Target, the C-terminal domain of sporulation initiation factor Spo0A from Lachnospiraceae: MHKYQSYERELKKILIHMGITPNYRGYDYIVLAIQLSFENPARLQYVTKELYPVIGKKYRTDWRAVEHSIRVTILRSWESDPTRFEKFLGMRNKEKPSAGKFLAALYAYLLIEFEEEAI

Starting design, an 88-residue minibinder: QSNRAFTKLLQALVKLAKSTGSSPKDKKILRRLFKIINYLAEKADEEELESLYQKIADNPQTPETFERILREFAKDNGLDVDEYFREQ

The two are predicted to dock like this:
Amino acid sequence: MHKYQSYERELKKILIHMGITPNYRGYDYIVLAIQLSFENPARLQYVTKELYPVIGKKYRTDWRAVEHSIRVTILRSWESDPTRFEKFLGMRNKEKPSAGKFLAALYAYLLIEFEEEAI
Amino acid sequence: QSNRAFTKLLQALVKLAKSTGSSPKDKKILRRLFKIINYLAEKADEEELESLYQKIADNPQTPETFERILREFAKDNGLDVDEYFREQ
């Protein structure tokens, strides 16, 4: 419980530094997506079955709308400054990452940073 | 549309991180491996990444072995990991 709350502060700092701010619906979806991934990392392998539908249920929308909002949010961040994706996530490509790749990379980054409480 | 091999590689790294100490040196090594995986995932197709994951899974789960396998994969595909980090 405390471990997940600890990473949330860093997650929000990263998102803000990438130009992803709380006024975007995709911000809320990304935050919840990461919380759900810390609870069950297997969700990241099956985002359309195991991740987006859970978020959609909470926000009373369907999983395609959830994915779309995350994709739009990533696109906006990418168009603003693509170098931030390399800096924080090590993603060095000519195209913006897919929603699934972005979430998986963000989760892995945060877990590595907050692994000090591992058994 | 699938990121399954990439996600498997990242999950293998996360599992390695859980079995490795949390010192600043350990975290620095793990962050390096994370960046190498992301770099390779941009260059390799799904089938190549699945093969890479299998090599990782079939070998000792240590940071040194992960880095060796990742760097060998890069070399086999004409990628220069050291050049990638020099551009940072």

The site centred on the helical target residues from K101 to E115, flanked by P41 to Y46 and by L89 and the loop that follows it. Binder helices 1 and 2 supplied most of the contacts. All structures and binding outcomes here were computed, not measured. Each candidate was a mutant of the baseline, the best design up to that point, and was compared with it.

The first candidate carried N38T in helix 2, where the asparagine hydrogen-bonded to the backbone of target L89 and packed against G90 and M91. The variant was predicted to perform on par with the baseline and was not kept. Threonine bonded to the target's G90 backbone instead, suggesting that another small, neutral polar group could serve this loop.

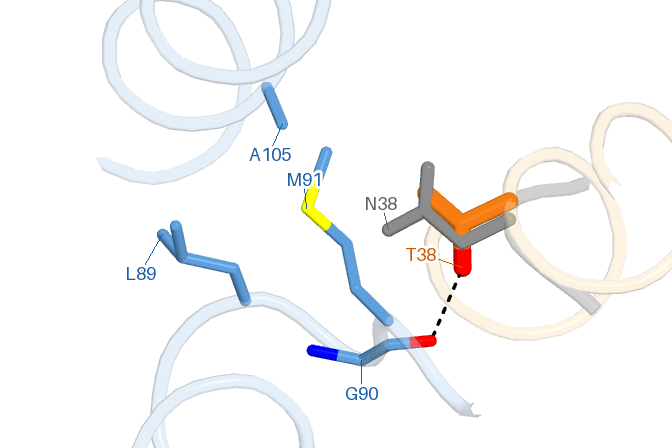
N38T near target L89, G90 and M91, with the old side chain gray, the new one orange and target residues blue. Each close-up shows one of several predicted models, with close polar atoms joined by dashes; only those that persist from model to model count as bonds in the text.

F34L replaced a helix 2 ring that lay against target L89, A105, A108, Y109 and I112. The change left predicted affinity essentially unaltered, and F34 stayed. Leucine still reached target A108, Y109 and I112, apparently covering enough of this hydrophobic patch.

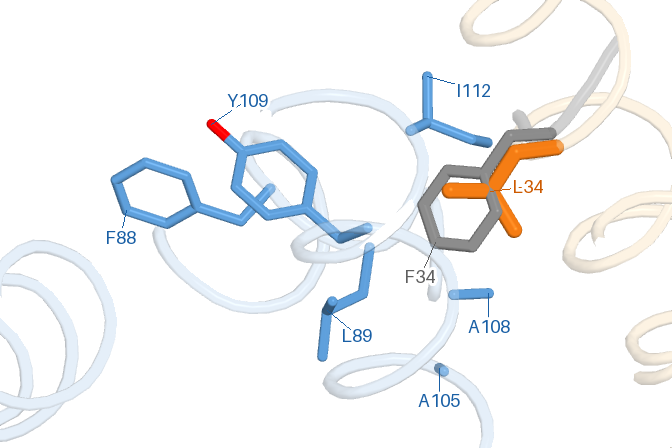
F34L with target L89, A105, A108, Y109 and I112.

F6Y added a hydroxyl to a helix 1 ring resting on target K101. The modelled interface was more stable, and this candidate became the baseline. Tyrosine kept the K101 contact, and binder N38 gained a hydrogen bond to the target's G90 backbone. A polar ring edge may suit a lysine neighbour, although no new bond from the hydroxyl appeared.

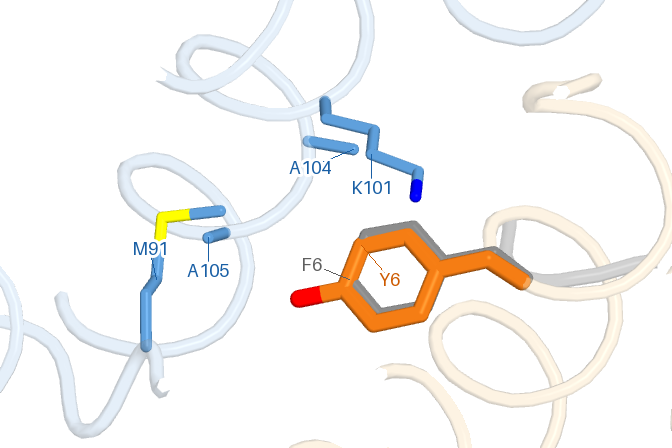
F6Y with target M91, K101, A104 and A105.

R31S removed a helix 2 arginine that formed a salt bridge with target E113. The variant was predicted to perform about as well as the baseline, which stood. Serine hydrogen-bonded to the same glutamate, so the charge pair itself seemed dispensable.

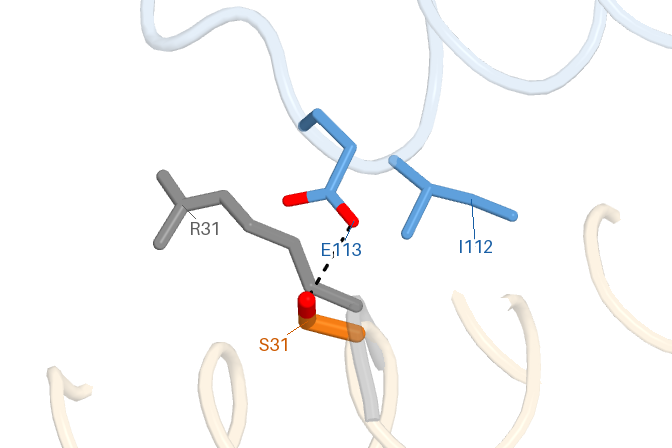
R31S beside target I112 and E113.

N3D altered a helix 1 residue that hydrogen-bonded to target S98 and packed against K101. The change increased predicted affinity and was carried forward. Aspartate kept both contacts, and its negative charge probably complemented the nearby lysine, though no salt bridge was seen.

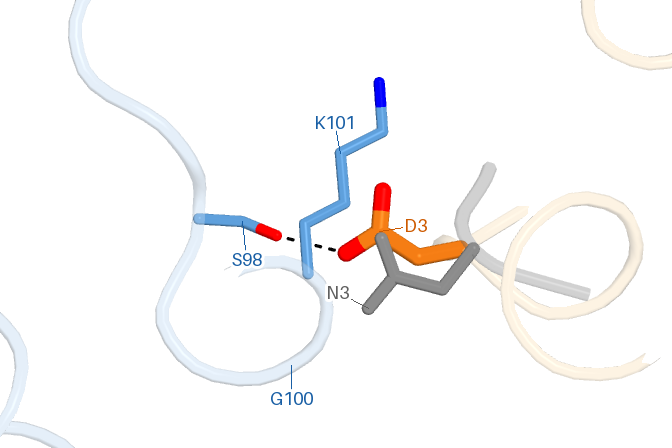
N3D with target S98, G100 and K101.

D45S lay in a binder loop, where the aspartate had no steady contact with the target. The computed interface was more stable, and the mutation joined the baseline. Serine made no lasting contact either, so the contacts did not explain the gain.

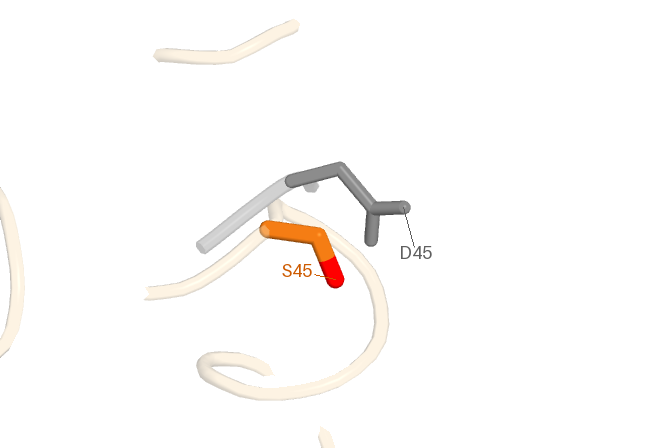
D45S, with no target residue close enough to be drawn.

The next candidate combined Y6N, E42W and Y84F. In the baseline, binder Y6 packed against target K101 and A105, E42 in helix 2 formed salt bridges with target R92 and K94, and Y84 in helix 5 rested on R92. The variant was predicted to perform far worse and was discarded. N6 only grazed target K101, W42 lay against M91 and N93, and F84 shifted to M91. Losing the ring at position 6 or the salt bridges could each have been costly, but the effects could not be separated.

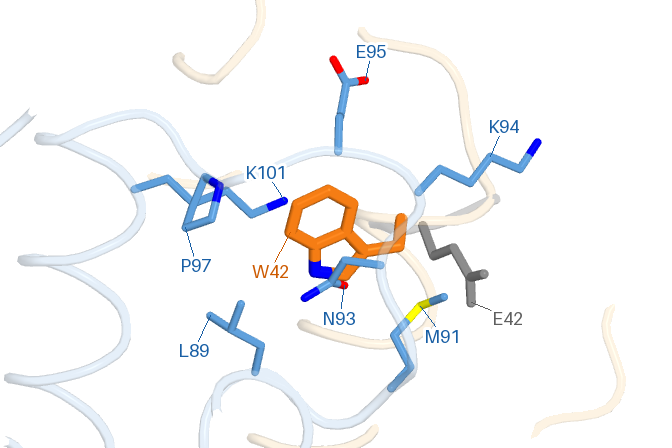
E42W with target M91, N93, K94 and their neighbours.

N38D placed a charge where the asparagine packed against target G90 and hydrogen-bonded to its backbone. The change sharply decreased predicted affinity and was rejected. Aspartate instead contacted target M91 and bonded to the R92 backbone. Unlike asparagine and threonine, a charged aspartate cannot donate a side-chain hydrogen bond to a backbone carbonyl, which may explain why only the neutral residues suited this spot.

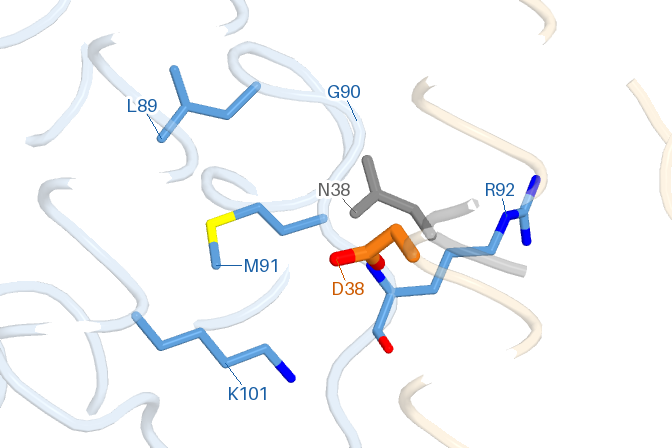
N38D with target L89, G90, M91 and R92.

T7S, L10K and F34Y were introduced together. In helix 1, T7 touched target L44 and bonded through its backbone to Q45, while L10 covered target A104, A105 and A108. Binder F34 occupied the patch from target L89 to I112. The modelled interface was far less stable, and the baseline was retained. S7 bonded to the target's L44 backbone and Y34 to the L89 and A105 backbones, while K10 kept only A108. A charge on the alanine surface was a plausible liability, but no mutation was tested alone.

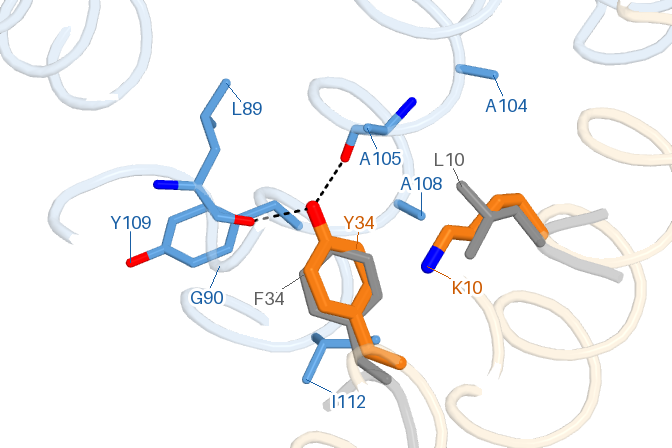
F34Y and L10K with target L89, A104, A105, A108, Y109 and I112.

L13N changed a helix 1 leucine that packed against target I112. The variant was predicted to perform much worse than the baseline and was dropped. Asparagine scarcely reached I112, and binder E42 lost its salt bridge to target R92. The shorter, polar side chain probably gave up useful hydrophobic packing and may also have loosened the binder's fold.

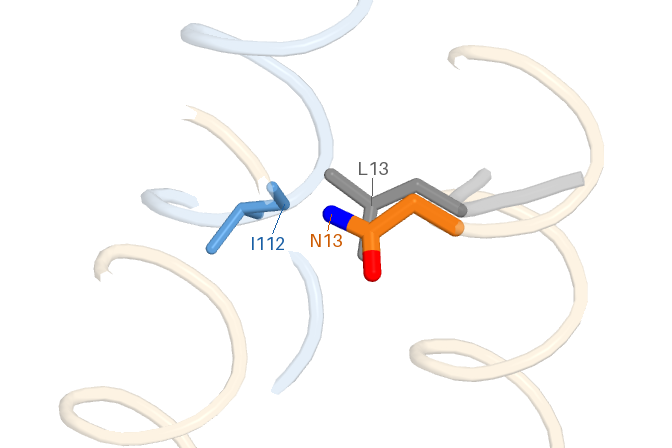
L13N beside target I112.

K27L replaced a helix 2 lysine that lay against target E113 and hydrogen-bonded to its backbone. The change raised predicted affinity and entered the baseline. Leucine packed against target I112 instead, which may have been a useful nonpolar contact in this design, although several other contacts shifted too.

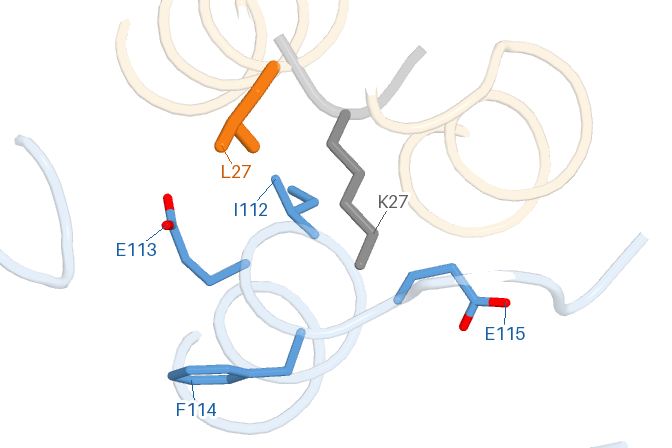
K27L with target I112, E113, F114 and E115.

E42A shortened a binder glutamate that, in this baseline, rested on target N93. The computed interface was less stable, so E42 stayed. Alanine touched target R92 but offered no charge, and an acid was probably a better match for a loop bearing R92 and K94.

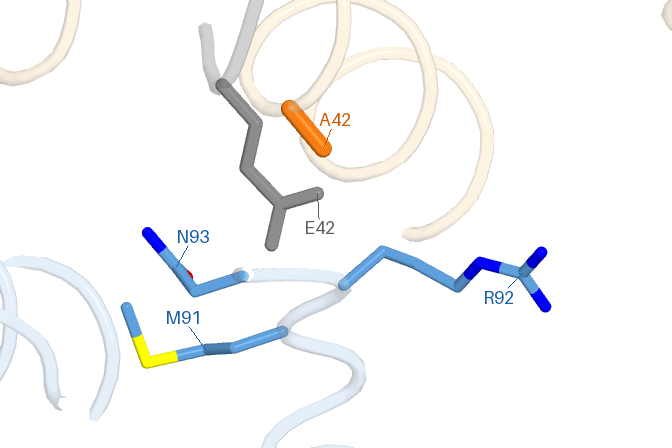
E42A with target M91, R92 and N93.

K8Y exchanged a helix 1 lysine that packed against target Q45. The variant was predicted to perform far below the baseline and was not kept. Tyrosine also touched Q45, but binder Q11 lost its hydrogen bond to that residue, and the contacts of binder R4 with target Y46 and of T7 with A104 disappeared. The bulky ring may have disturbed the seating of helix 1.

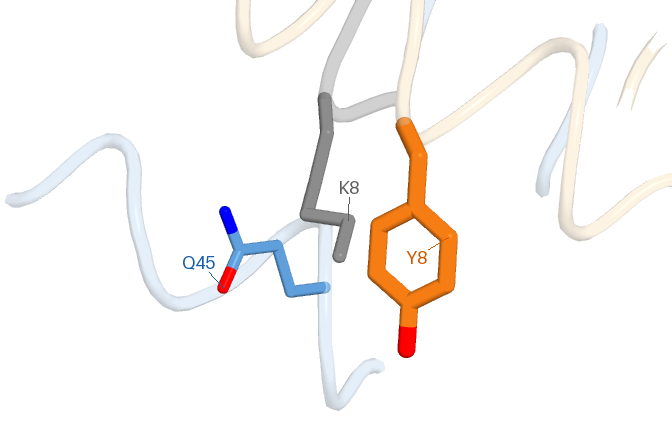
K8Y beside target Q45.

T7I, K8L and Q11L together changed one stretch of helix 1. T7 had touched target L44, Q45 and A104, K8 had rested on Q45, and Q11 had hydrogen-bonded to Q45 and the P41 backbone. The combination increased predicted affinity and became the baseline. I7 packed against target L44, G100 and A104, L8 against Q45, and L11 against P41 and Q45. A continuous aliphatic face apparently outweighed the lost hydrogen bonds, though individual contributions were unresolved.

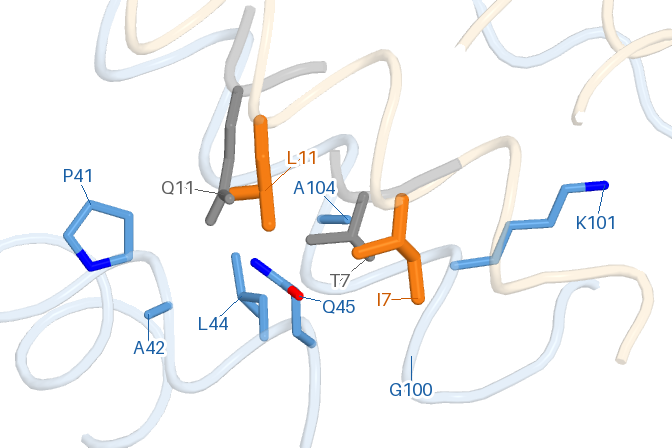
T7I and Q11L with target P41, L44, Q45, G100 and A104.

L11K put a charge in place of the leucine lying on target P41 and Q45. The modelled interface was much less stable, and L11 was retained. Lysine hydrogen-bonded to Q45 but left P41, and binder I7 lost contact with target G100 and A104. Since glutamine had been accommodated earlier, the charge and the lost P41 contact were likelier causes than polarity alone.

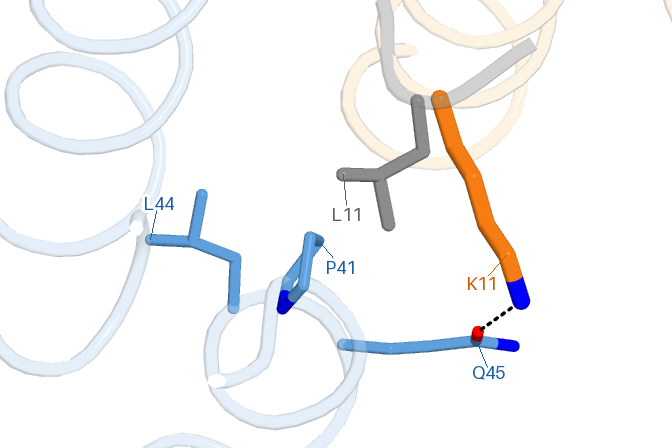
L11K with target P41, L44 and Q45.

L27K restored the original lysine in place of the leucine touching target I112. The variant was predicted to perform on par with the baseline, which kept L27. Lysine again lay against target E113 and bonded to its backbone. The earlier advantage of leucine therefore seemed to depend on the rest of the design.

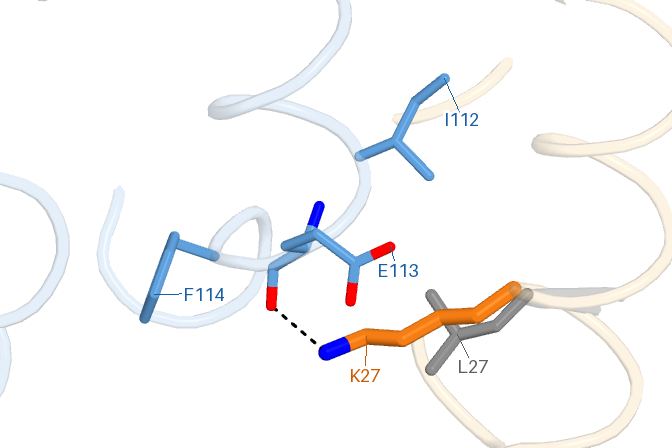
L27K with target I112, E113 and F114.

The best design carried N3D, F6Y, T7I, K8L, Q11L, K27L and D45S. It was predicted to bind far better than the starting design, and its interface was modelled with confidence.

Final design: QSDRAYILLLLALVKLAKSTGSSPKDLKILRRLFKIINYLAEKASEEELESLYQKIADNPQTPETFERILREFAKDNGLDVDEYFREQ

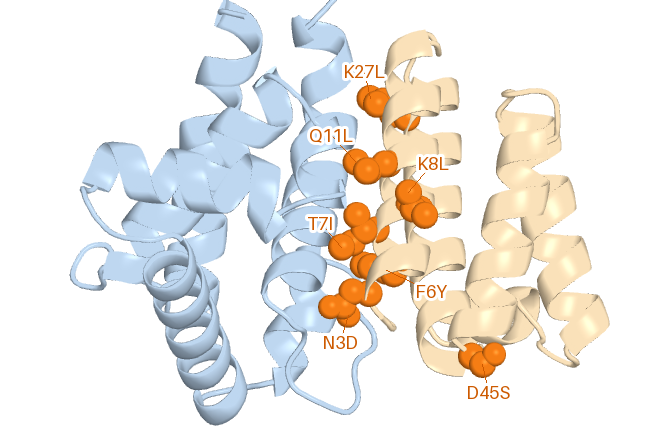
The final complex, with the target pale blue, the binder pale orange and side chains that differ from the start as orange spheres.

Overall, the predictions favored a hydrophobic centre, with binder L10, L13, V14, L30 and F34 covering the target helix from A104 to I112, and with leucine also tolerated at position 34. They favored aliphatic residues at binder positions 7, 8 and 11, taken as a set, against target P41, L44 and Q45. Near target K101, aspartate was preferred at position 3 and tyrosine at position 6. Along the target's G90 to K94 loop, the models favored a neutral hydrogen-bond donor at binder position 38 and glutamate at 42. Positions 27 and 31 were more permissive, and the benefit of serine at 45 remained unexplained.

The predictions argued against tyrosine at binder position 8, lysine at 11, asparagine at 13, aspartate at 38 and alanine at 42. Lysine at 10, asparagine at 6 and tryptophan at 42 were also suspect, but were tested only alongside other mutations.